Student: The target is the glycine--tRNA ligase beta subunit from Gammaproteobacteria.

Target sequence: MLICAQIETGAEANLHAAIAAASSTITPLLATRSYVDVLKHLADLRAPVDAFFEGVMVMVDDTAKRRNRLSLLAQLRRMFLEVADISLLHNVA

Starting nanobody: QVQLVESGGGLVQPGRSLRLSCAASGYDFDPFYMAWYRQAPGKQRELVASIYEFFSPTYADSVKGRFTISRDNGKNTVYLQMNSLKPEDTAVYYCNVENSPYWGQGTQVTVSS

Predicted structure:
């Protein structure tokens, strides 16, 4: 049932845009310690992530496609780790 | 190459439990997504459970409340705890990491009285 992944599939492009938008929105919220709102925006990423893994194969032989897709996931991981470390481990509210 | 080795399958009676393990290797990144699939005779491979690093797991409706997916702190192993097994769960079970096109040999689970 796998859709053959190509560079710039709809789900891949949508995830890229969603990460960029979330990062832009979250940055000022982190600066004001608005962690509930930050977590809401991160939770909203679930849908584009689900669509990405439904429609995009990541570990493909095409090195450029694989690198780009792994890079998107690395960006997503960094965003979550930064927020999780700040809001859950260091700022007990 | 991604290398996947599934284990823990077997023949069990209905209502019993099994715990599957998947040892994953051959990559230099931290996987964001791991999953278990199964393929029964004459059927297509279907998603059973998936786990993201930062979101709650998902399950096929047919296994909700009975199966639990988990991963270890080292990020190289994914597990599937299968409780209250039914004959309909009989299949070869496969894991996958980061939506790789490479598959292991799978582990056979047979639920029969």
């Amino acid at each position: 049932m796998l859709i053959c992944a190509q560079i710039e599939t709809g789900a891949e492009a949508n995830l890229h845009a969603a990460i960029a938008a979330a990062s832009s929105t979250i940055t000022p919220l982190l600066a004001t310690r608005s962690y509930v709102d930050v977590l809401k925006h991160l939770a909203d990423l679930r849908a584009p992530v689900d669509a990405f893994f439904e429609g995009v194969m990541v570990m493909v032989d095409d090195t450029a496609k694989r690198r780009n897709r792994l890079s998107l996931l690395a960006q997503l991981r960094r965003m979550f780790l930064e927020v999780a470390d700040i809001s859950l481990l260091h700022n007990v509210a | 190459q991604v290398q996947l080795v599934e284990s823990g399958g077997g023949l069990v009676q209905p209502g019993r439990s099994l715990r599957l393990s998947c040892a994953a290797s051959g990559y230099d990144f931290d996987p964001f997504y791991m999953a278990w699939y199964r393929q029964a005779p004459g059927k297509q491979r279907e998603l059973v459970a998936s786990i993201y690093e930062f979101f709650s797991p998902t399950y096929a409706d047919s296994v909700k409340g009975r199966f639990t997916i988990s991963r270890d702190n080292g990020k190289n192993t994914v597990y599937l705890q299968m409780n209250s097994l039914k004959p309909e769960d009989t299949a070869v079970y496969y894991c996958n990491v980061e939506n790789s096109p490479y598959w292991g040999q799978g582990t056979q689970v047979t639920v029969s009285s």

Tutor: All the structures and binding changes we discuss come from prediction, not measurement.

Student: Numbering each chain sequentially, what do the nanobody mutations F29Y, S56F and E98A do?

Tutor: Together they are predicted to diminish binding. In CDR1, Y29 still rests on target M59 and L70, and in CDR2, F56 keeps the backbone hydrogen bond to target R46. In CDR3, however, E98 lay against target V58 and L73, while the short alanine only grazes V58 and M59. That lost packing may be the cost, though no mutation is isolated.

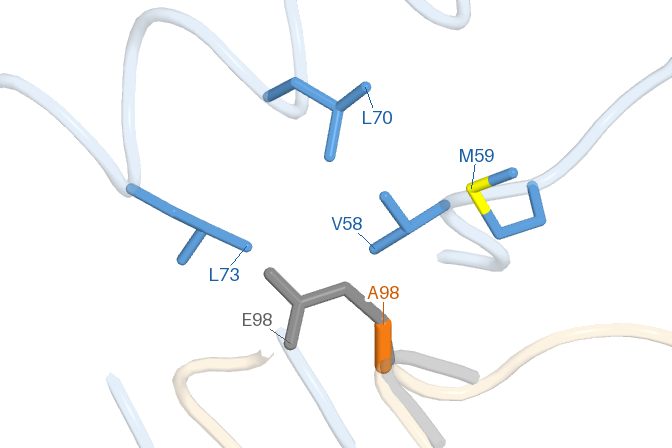
E98A is shown near target V58, M59, L70 and L73, with the old side chain gray, the new one orange and target residues blue. Each close-up shows one of several predicted models, with close polar atoms joined by dashes; the discussion ignores those that don't recur across predictions.

Student: What about F54Y in CDR2 with S100D in CDR3?

Tutor: The predicted effect is negative. Binder F54 touched target R77, F80 and L81; the more polar tyrosine keeps R77 and F80. D100 meets target M59 as serine did, but puts a charge beside a greasy side chain. The nanobody also shifts, taking its F29 off the target.

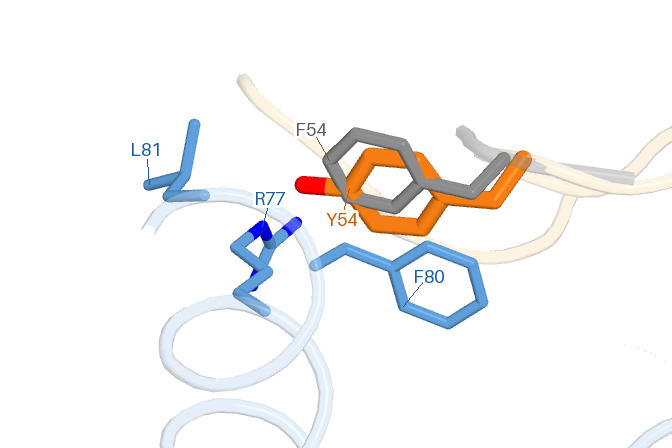
F54Y is shown with target R77, F80 and L81.

Student: And F55P and P57A in CDR2, plus N99V?

Tutor: This mutant is predicted to diminish binding sharply, and it has no reliable pose. Binder F55 covered target L45, R46, V49 and F80, whereas P57 hardly reached R46. Binder N99 hydrogen-bonded to the backbone of target F53 and V56, which a valine side chain cannot do. Losing either the ring or the amide could be costly.

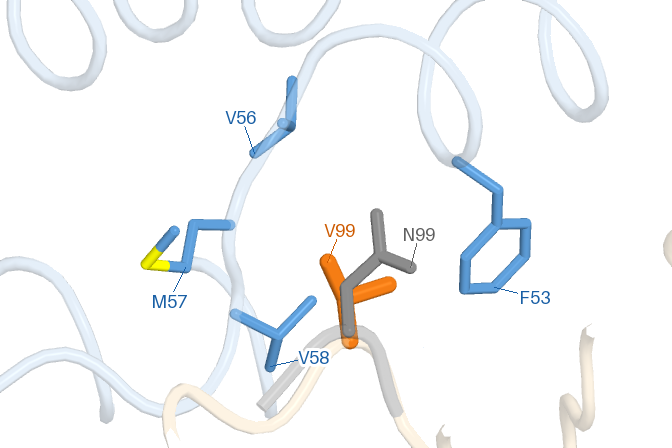
N99V is shown with target F53, V56, M57 and V58.

Student: How does Y52H, in CDR2, fare?

Tutor: The predicted effect is neutral, so the starting design remains the current lead. Histidine preserves the tyrosine's hydrogen bond to target D50 and its contact with F53, but gives up R46 and V49. That extra reach seems dispensable here.

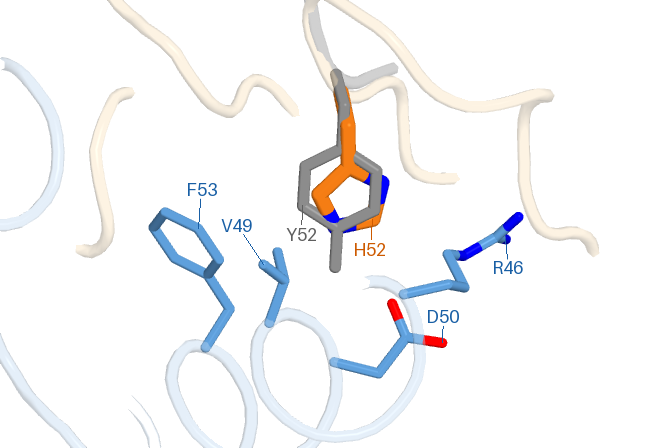
Y52H is shown with target R46, V49, D50 and F53.

Student: What happens with F55E alone?

Tutor: The predicted effect is strongly negative, with no dependable pose. Glutamate might seem a partner for target R46, but the ring it replaces also lies on L45, V49 and F80. This largely nonpolar patch probably accommodates a charge poorly.

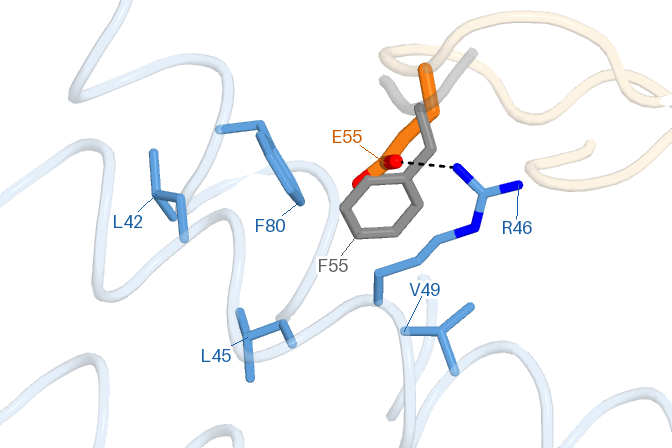
F55E is shown with target L42, L45, R46, V49 and F80.

Student: Suppose we combine Y33I in CDR1, F54Q, and Y102L in CDR3.

Tutor: That is predicted to diminish binding greatly. Binder Y33 leaned on target F53, binder F54 on R77, F80 and L81, and Y102 hydrogen-bonded to target D61. All these rings disappear at once and the pose becomes uncertain, so the blame cannot be divided.

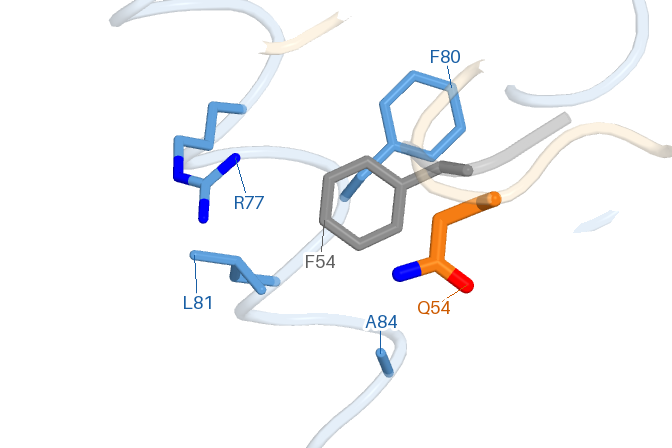
F54Q is shown with target R77, F80, L81 and A84.

Student: What do F55H and S56Q do?

Tutor: They are predicted to diminish binding, and the nanobody's placement is uncertain. Binder S56 bonded to target R46 through its backbone, which glutamine could in principle do too. I suspect histidine, a ring that may be too polar for target L45, V49 and F80.

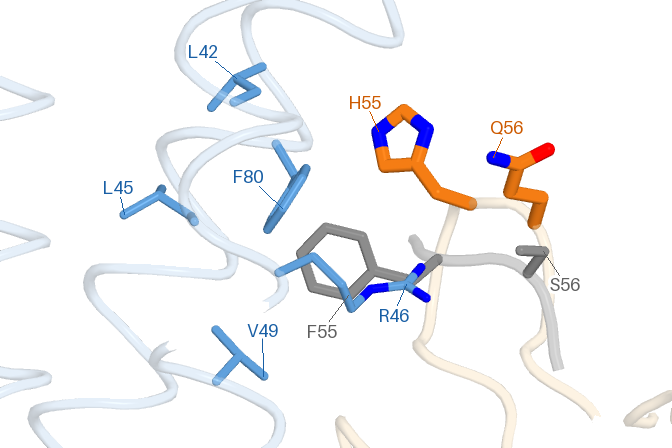
F55H and S56Q are shown with target L42, L45, R46, V49 and F80.

Student: And F29Y and F54Y together with Y102K?

Tutor: Here the predicted effect is negative. Both new tyrosines keep the contacts of the phenylalanines they replace. K102 loses the hydrogen bond to target D61 and finds no stable partner, despite its complementary charge. Binder E98 also leaves target L73, and N99 stops packing against F53, so a loosened CDR3 may be responsible.

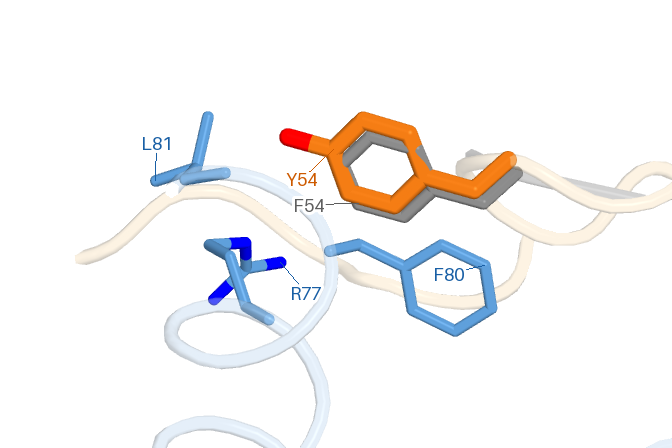
F54Y is shown with target R77, F80 and L81.

Student: What does Y52N give?

Tutor: It is predicted to boost binding, and becomes the current lead. Asparagine keeps only target F53, dropping R46, V49 and the hydrogen bond to D50. Meanwhile binder F32 exchanges target L76 for A74 and R77, and binder F54 exchanges L81 for F53. The smaller residue may let these rings settle better, but the contacts offer no clear explanation.

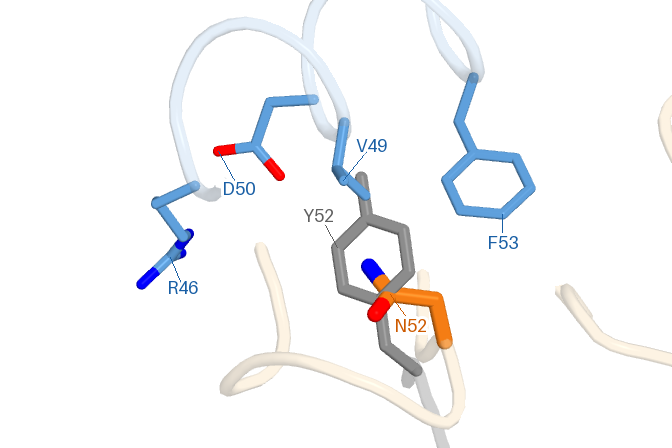
Y52N is shown with target R46, V49, D50 and F53.

Student: On that lead, what about P31I in CDR1 with E98F?

Tutor: The predicted effect is heavily negative, and no trustworthy pose emerges. Binder P31 only brushed target R77, while E98 lay against V58 and M59. Both replacements are larger and hydrophobic, and this mutant cannot separate their effects.

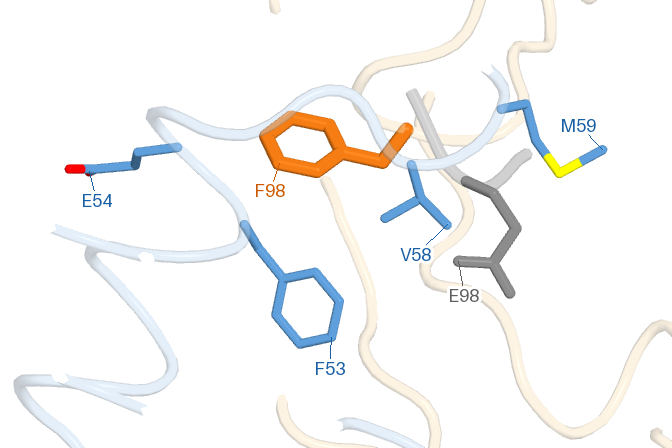
E98F is shown laid onto the earlier design's pose, with target F53, E54, V58 and M59.

Student: And P31I by itself?

Tutor: It too is predicted to diminish binding sharply, again without a reliable pose, so E98F need not have caused the previous drop. The faint contact with target R77 explains little. Perhaps proline's rigidity holds CDR1 in a shape this particular lead needs.

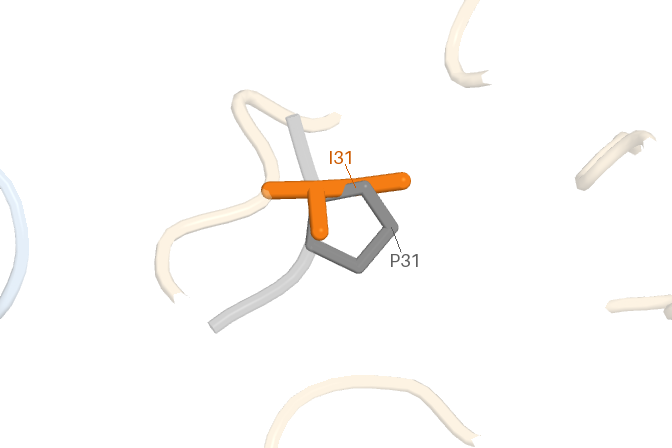
P31I is shown with no target residue close enough to be drawn.

Student: How about Y33S, F54Y and F55T?

Tutor: Their predicted effect is strongly negative, with the pose unresolved. In this lead, binder Y33 touches target F53, binder F54 spans F53, L76, R77 and F80, and F55 covers the helix from L42 to V49, plus F80. Small, polar serine and threonine probably leave much of that surface bare.

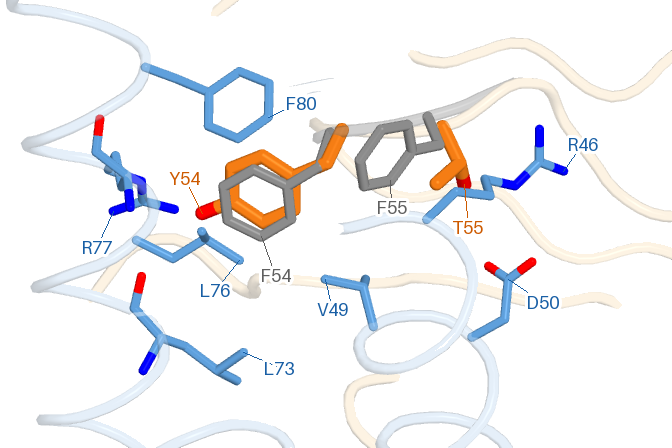
F54Y and F55T are shown laid onto the earlier design's pose, with target R46, V49, D50, L73, L76, R77 and F80.

Student: What if P31I comes with Y33R and N52Y?

Tutor: The combination is predicted to boost binding, and it becomes the current lead. I31 presses on target L73 and R77, which proline scarcely reached. R33 keeps target F53 and adds a salt bridge to D50, and the restored Y52 extends from F53 to V49 and L76. The pose shifts: binder F29 leaves the target, while D30 trades its backbone hydrogen bond with R77 for a salt bridge. Since P31I was harmful alone, its effect evidently depends on the accompanying residues.

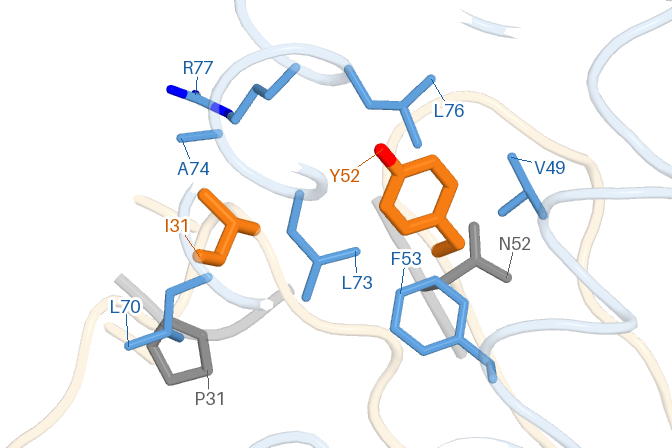
N52Y and P31I are shown with target V49, F53, L70, L73, A74, L76 and R77.

Student: From there, what does F55L do?

Tutor: Predicted binding is essentially unchanged, and the lead keeps F55. Leucine loses target L45 but holds R46, V49 and F80, while binder Y52 moves from V49 to F80. Set beside F55E, this suggests that hydrophobic bulk matters more here than aromaticity.

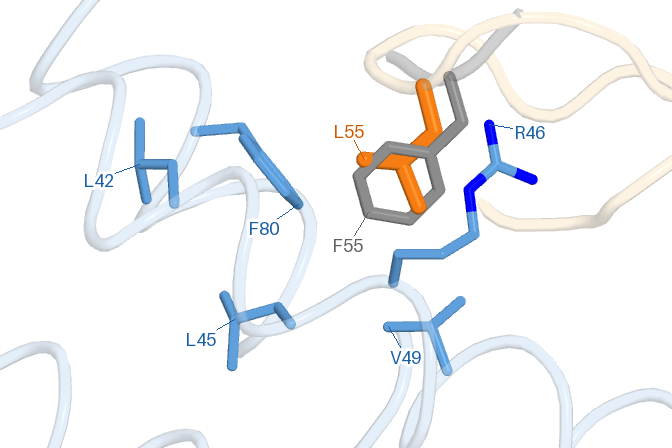
F55L is shown with target L42, L45, R46, V49 and F80.

Student: And F32Y in CDR1 with N99Y?

Tutor: They are predicted to diminish binding severely, leaving no credible pose. Binder F32 sat among target V58, M59, L70 and L73, a nonpolar setting for a new hydroxyl. Binder N99 hydrogen-bonded to the backbone of target F52, F53 and V56, a fit that bulky tyrosine is unlikely to reproduce. Either could be at fault.

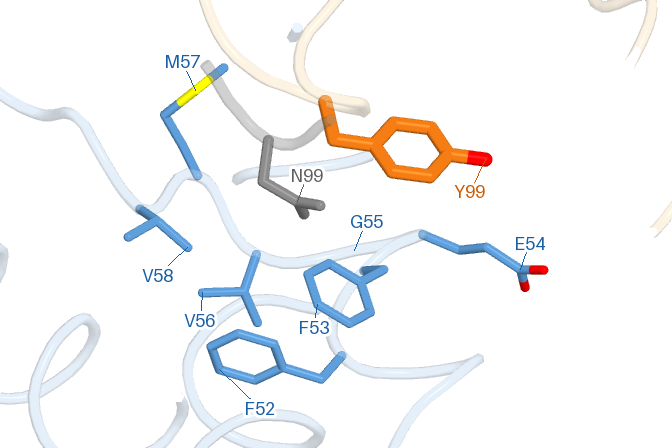
N99Y is shown laid onto the earlier design's pose, with target residues F52 through V58.

Student: What about F54I and S100I?

Tutor: The predicted effect is strongly negative. I54 keeps target F80 and gains L76, but loses R77 and L81, so a branched chain may be a poor substitute for the flat ring. I100 still touches target M59, yet neighbouring N99 loses its backbone hydrogen bond to that residue and Y102 pulls away from it. Binder S56 also loses a hydrogen bond to target R46.

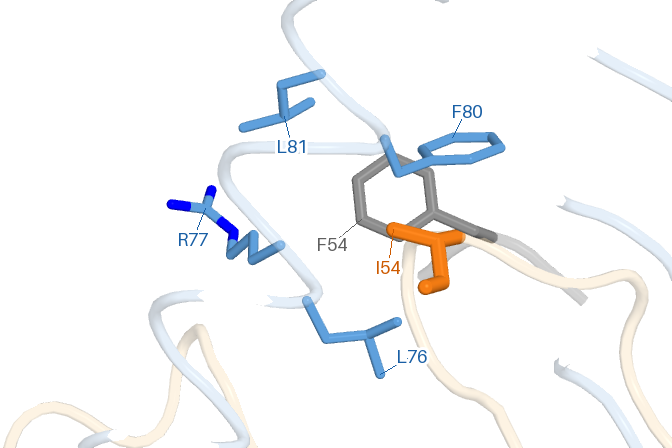
F54I is shown with target L76, R77, F80 and L81.

Student: How do F32G, F55L and Y102W fare?

Tutor: They are predicted to diminish binding greatly, and the pose is unreliable. F55L was tolerated alone, which points toward the others. Glycine removes the ring that lay among target V58, M59, L70 and L73, while tryptophan adds bulk where Y102 met M59.

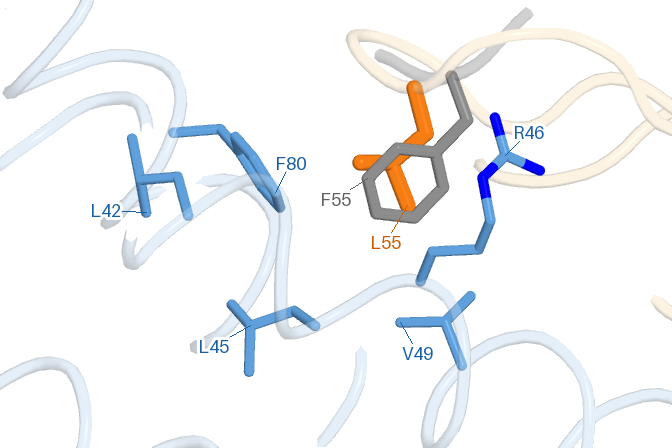
F55L is shown with target L42, L45, R46, V49 and F80.

Student: What do I31F and E98F do together?

Tutor: The predicted effect is positive, making this mutant the current lead. F31 keeps target L73 and R77 and adds A74. Binder E98 only skimmed target F53, whereas F98 lies against both F53 and E54, and removes a negative charge from that acidic neighbourhood. These gains may outweigh some lost N99 contacts, including its backbone bond to target V58, though neither mutation can take the credit alone.

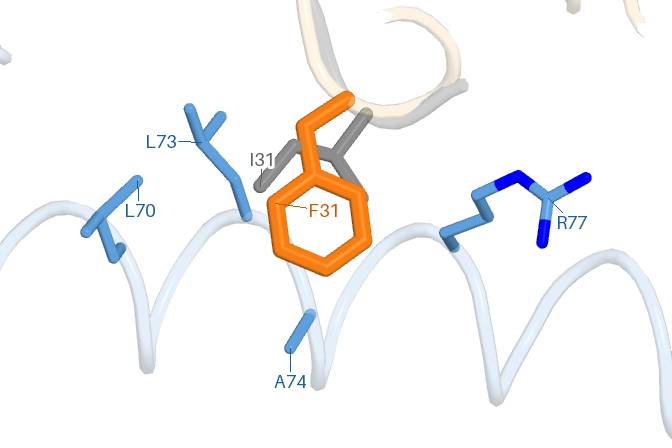
I31F is shown with target L70, L73, A74 and R77.

Student: And S56R?

Tutor: The predicted effect is neutral, so S56 stays. Arginine retains the backbone hydrogen bond to target R46 but loses serine's additional one. The main chain seems to supply what matters here.

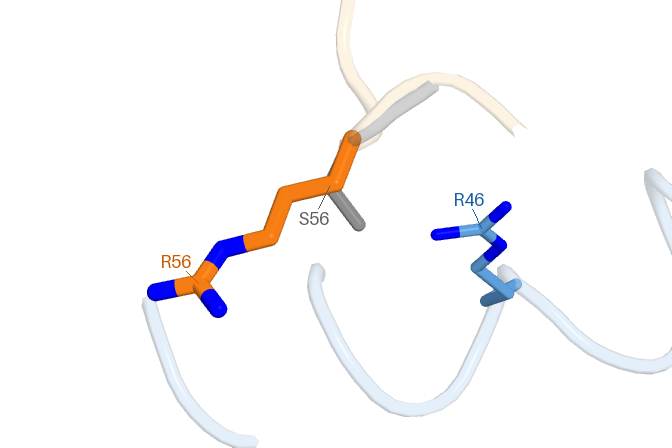
S56R is shown with target R46.

Student: Which design is best overall, and what does this target want?

Tutor: The best is the lead from I31F and E98F. It carries P31F, Y33R and E98F relative to the start, has a confidently modelled interface, and is predicted to bind far better.

Final sequence: QVQLVESGGGLVQPGRSLRLSCAASGYDFDFFRMAWYRQAPGKQRELVASIYEFFSPTYADSVKGRFTISRDNGKNTVYLQMNSLKPEDTAVYYCNVFNSPYWGQGTQVTVSS

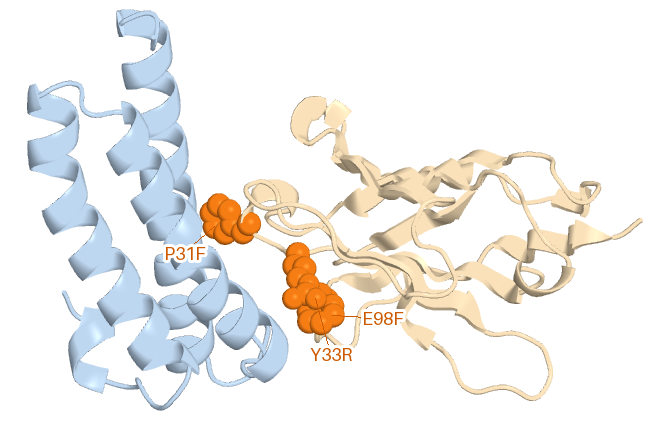
The whole final complex is shown with the target pale blue, the binder pale orange and the side chains that differ from the start as orange spheres.

Tutor: The predictions favor broad hydrophobic coverage of the target's helices. Binder position 55 needs a large nonpolar residue, phenylalanine or leucine, over target V49 and F80. Phenylalanine is favored at binder 54 against R77, F80 and L81, and at 32 against V58, M59, L70 and L73. In the final setting, binder F31 covers L73 and A74, and F98 covers target F53, although these were introduced only as a pair. Position 52 is more permissive.

Polar contacts complete the fit: binder N99 bonds to the backbone of target F53 and V56, binder D30 and E53 pair with R77, and R33 now pairs with target E54. The predictions argue against a charge at 55 and, from combined mutants only, against small or polar residues at 32, 54 and 55, or replacing N99. They also favor judging each mutation in context, as P31I shows.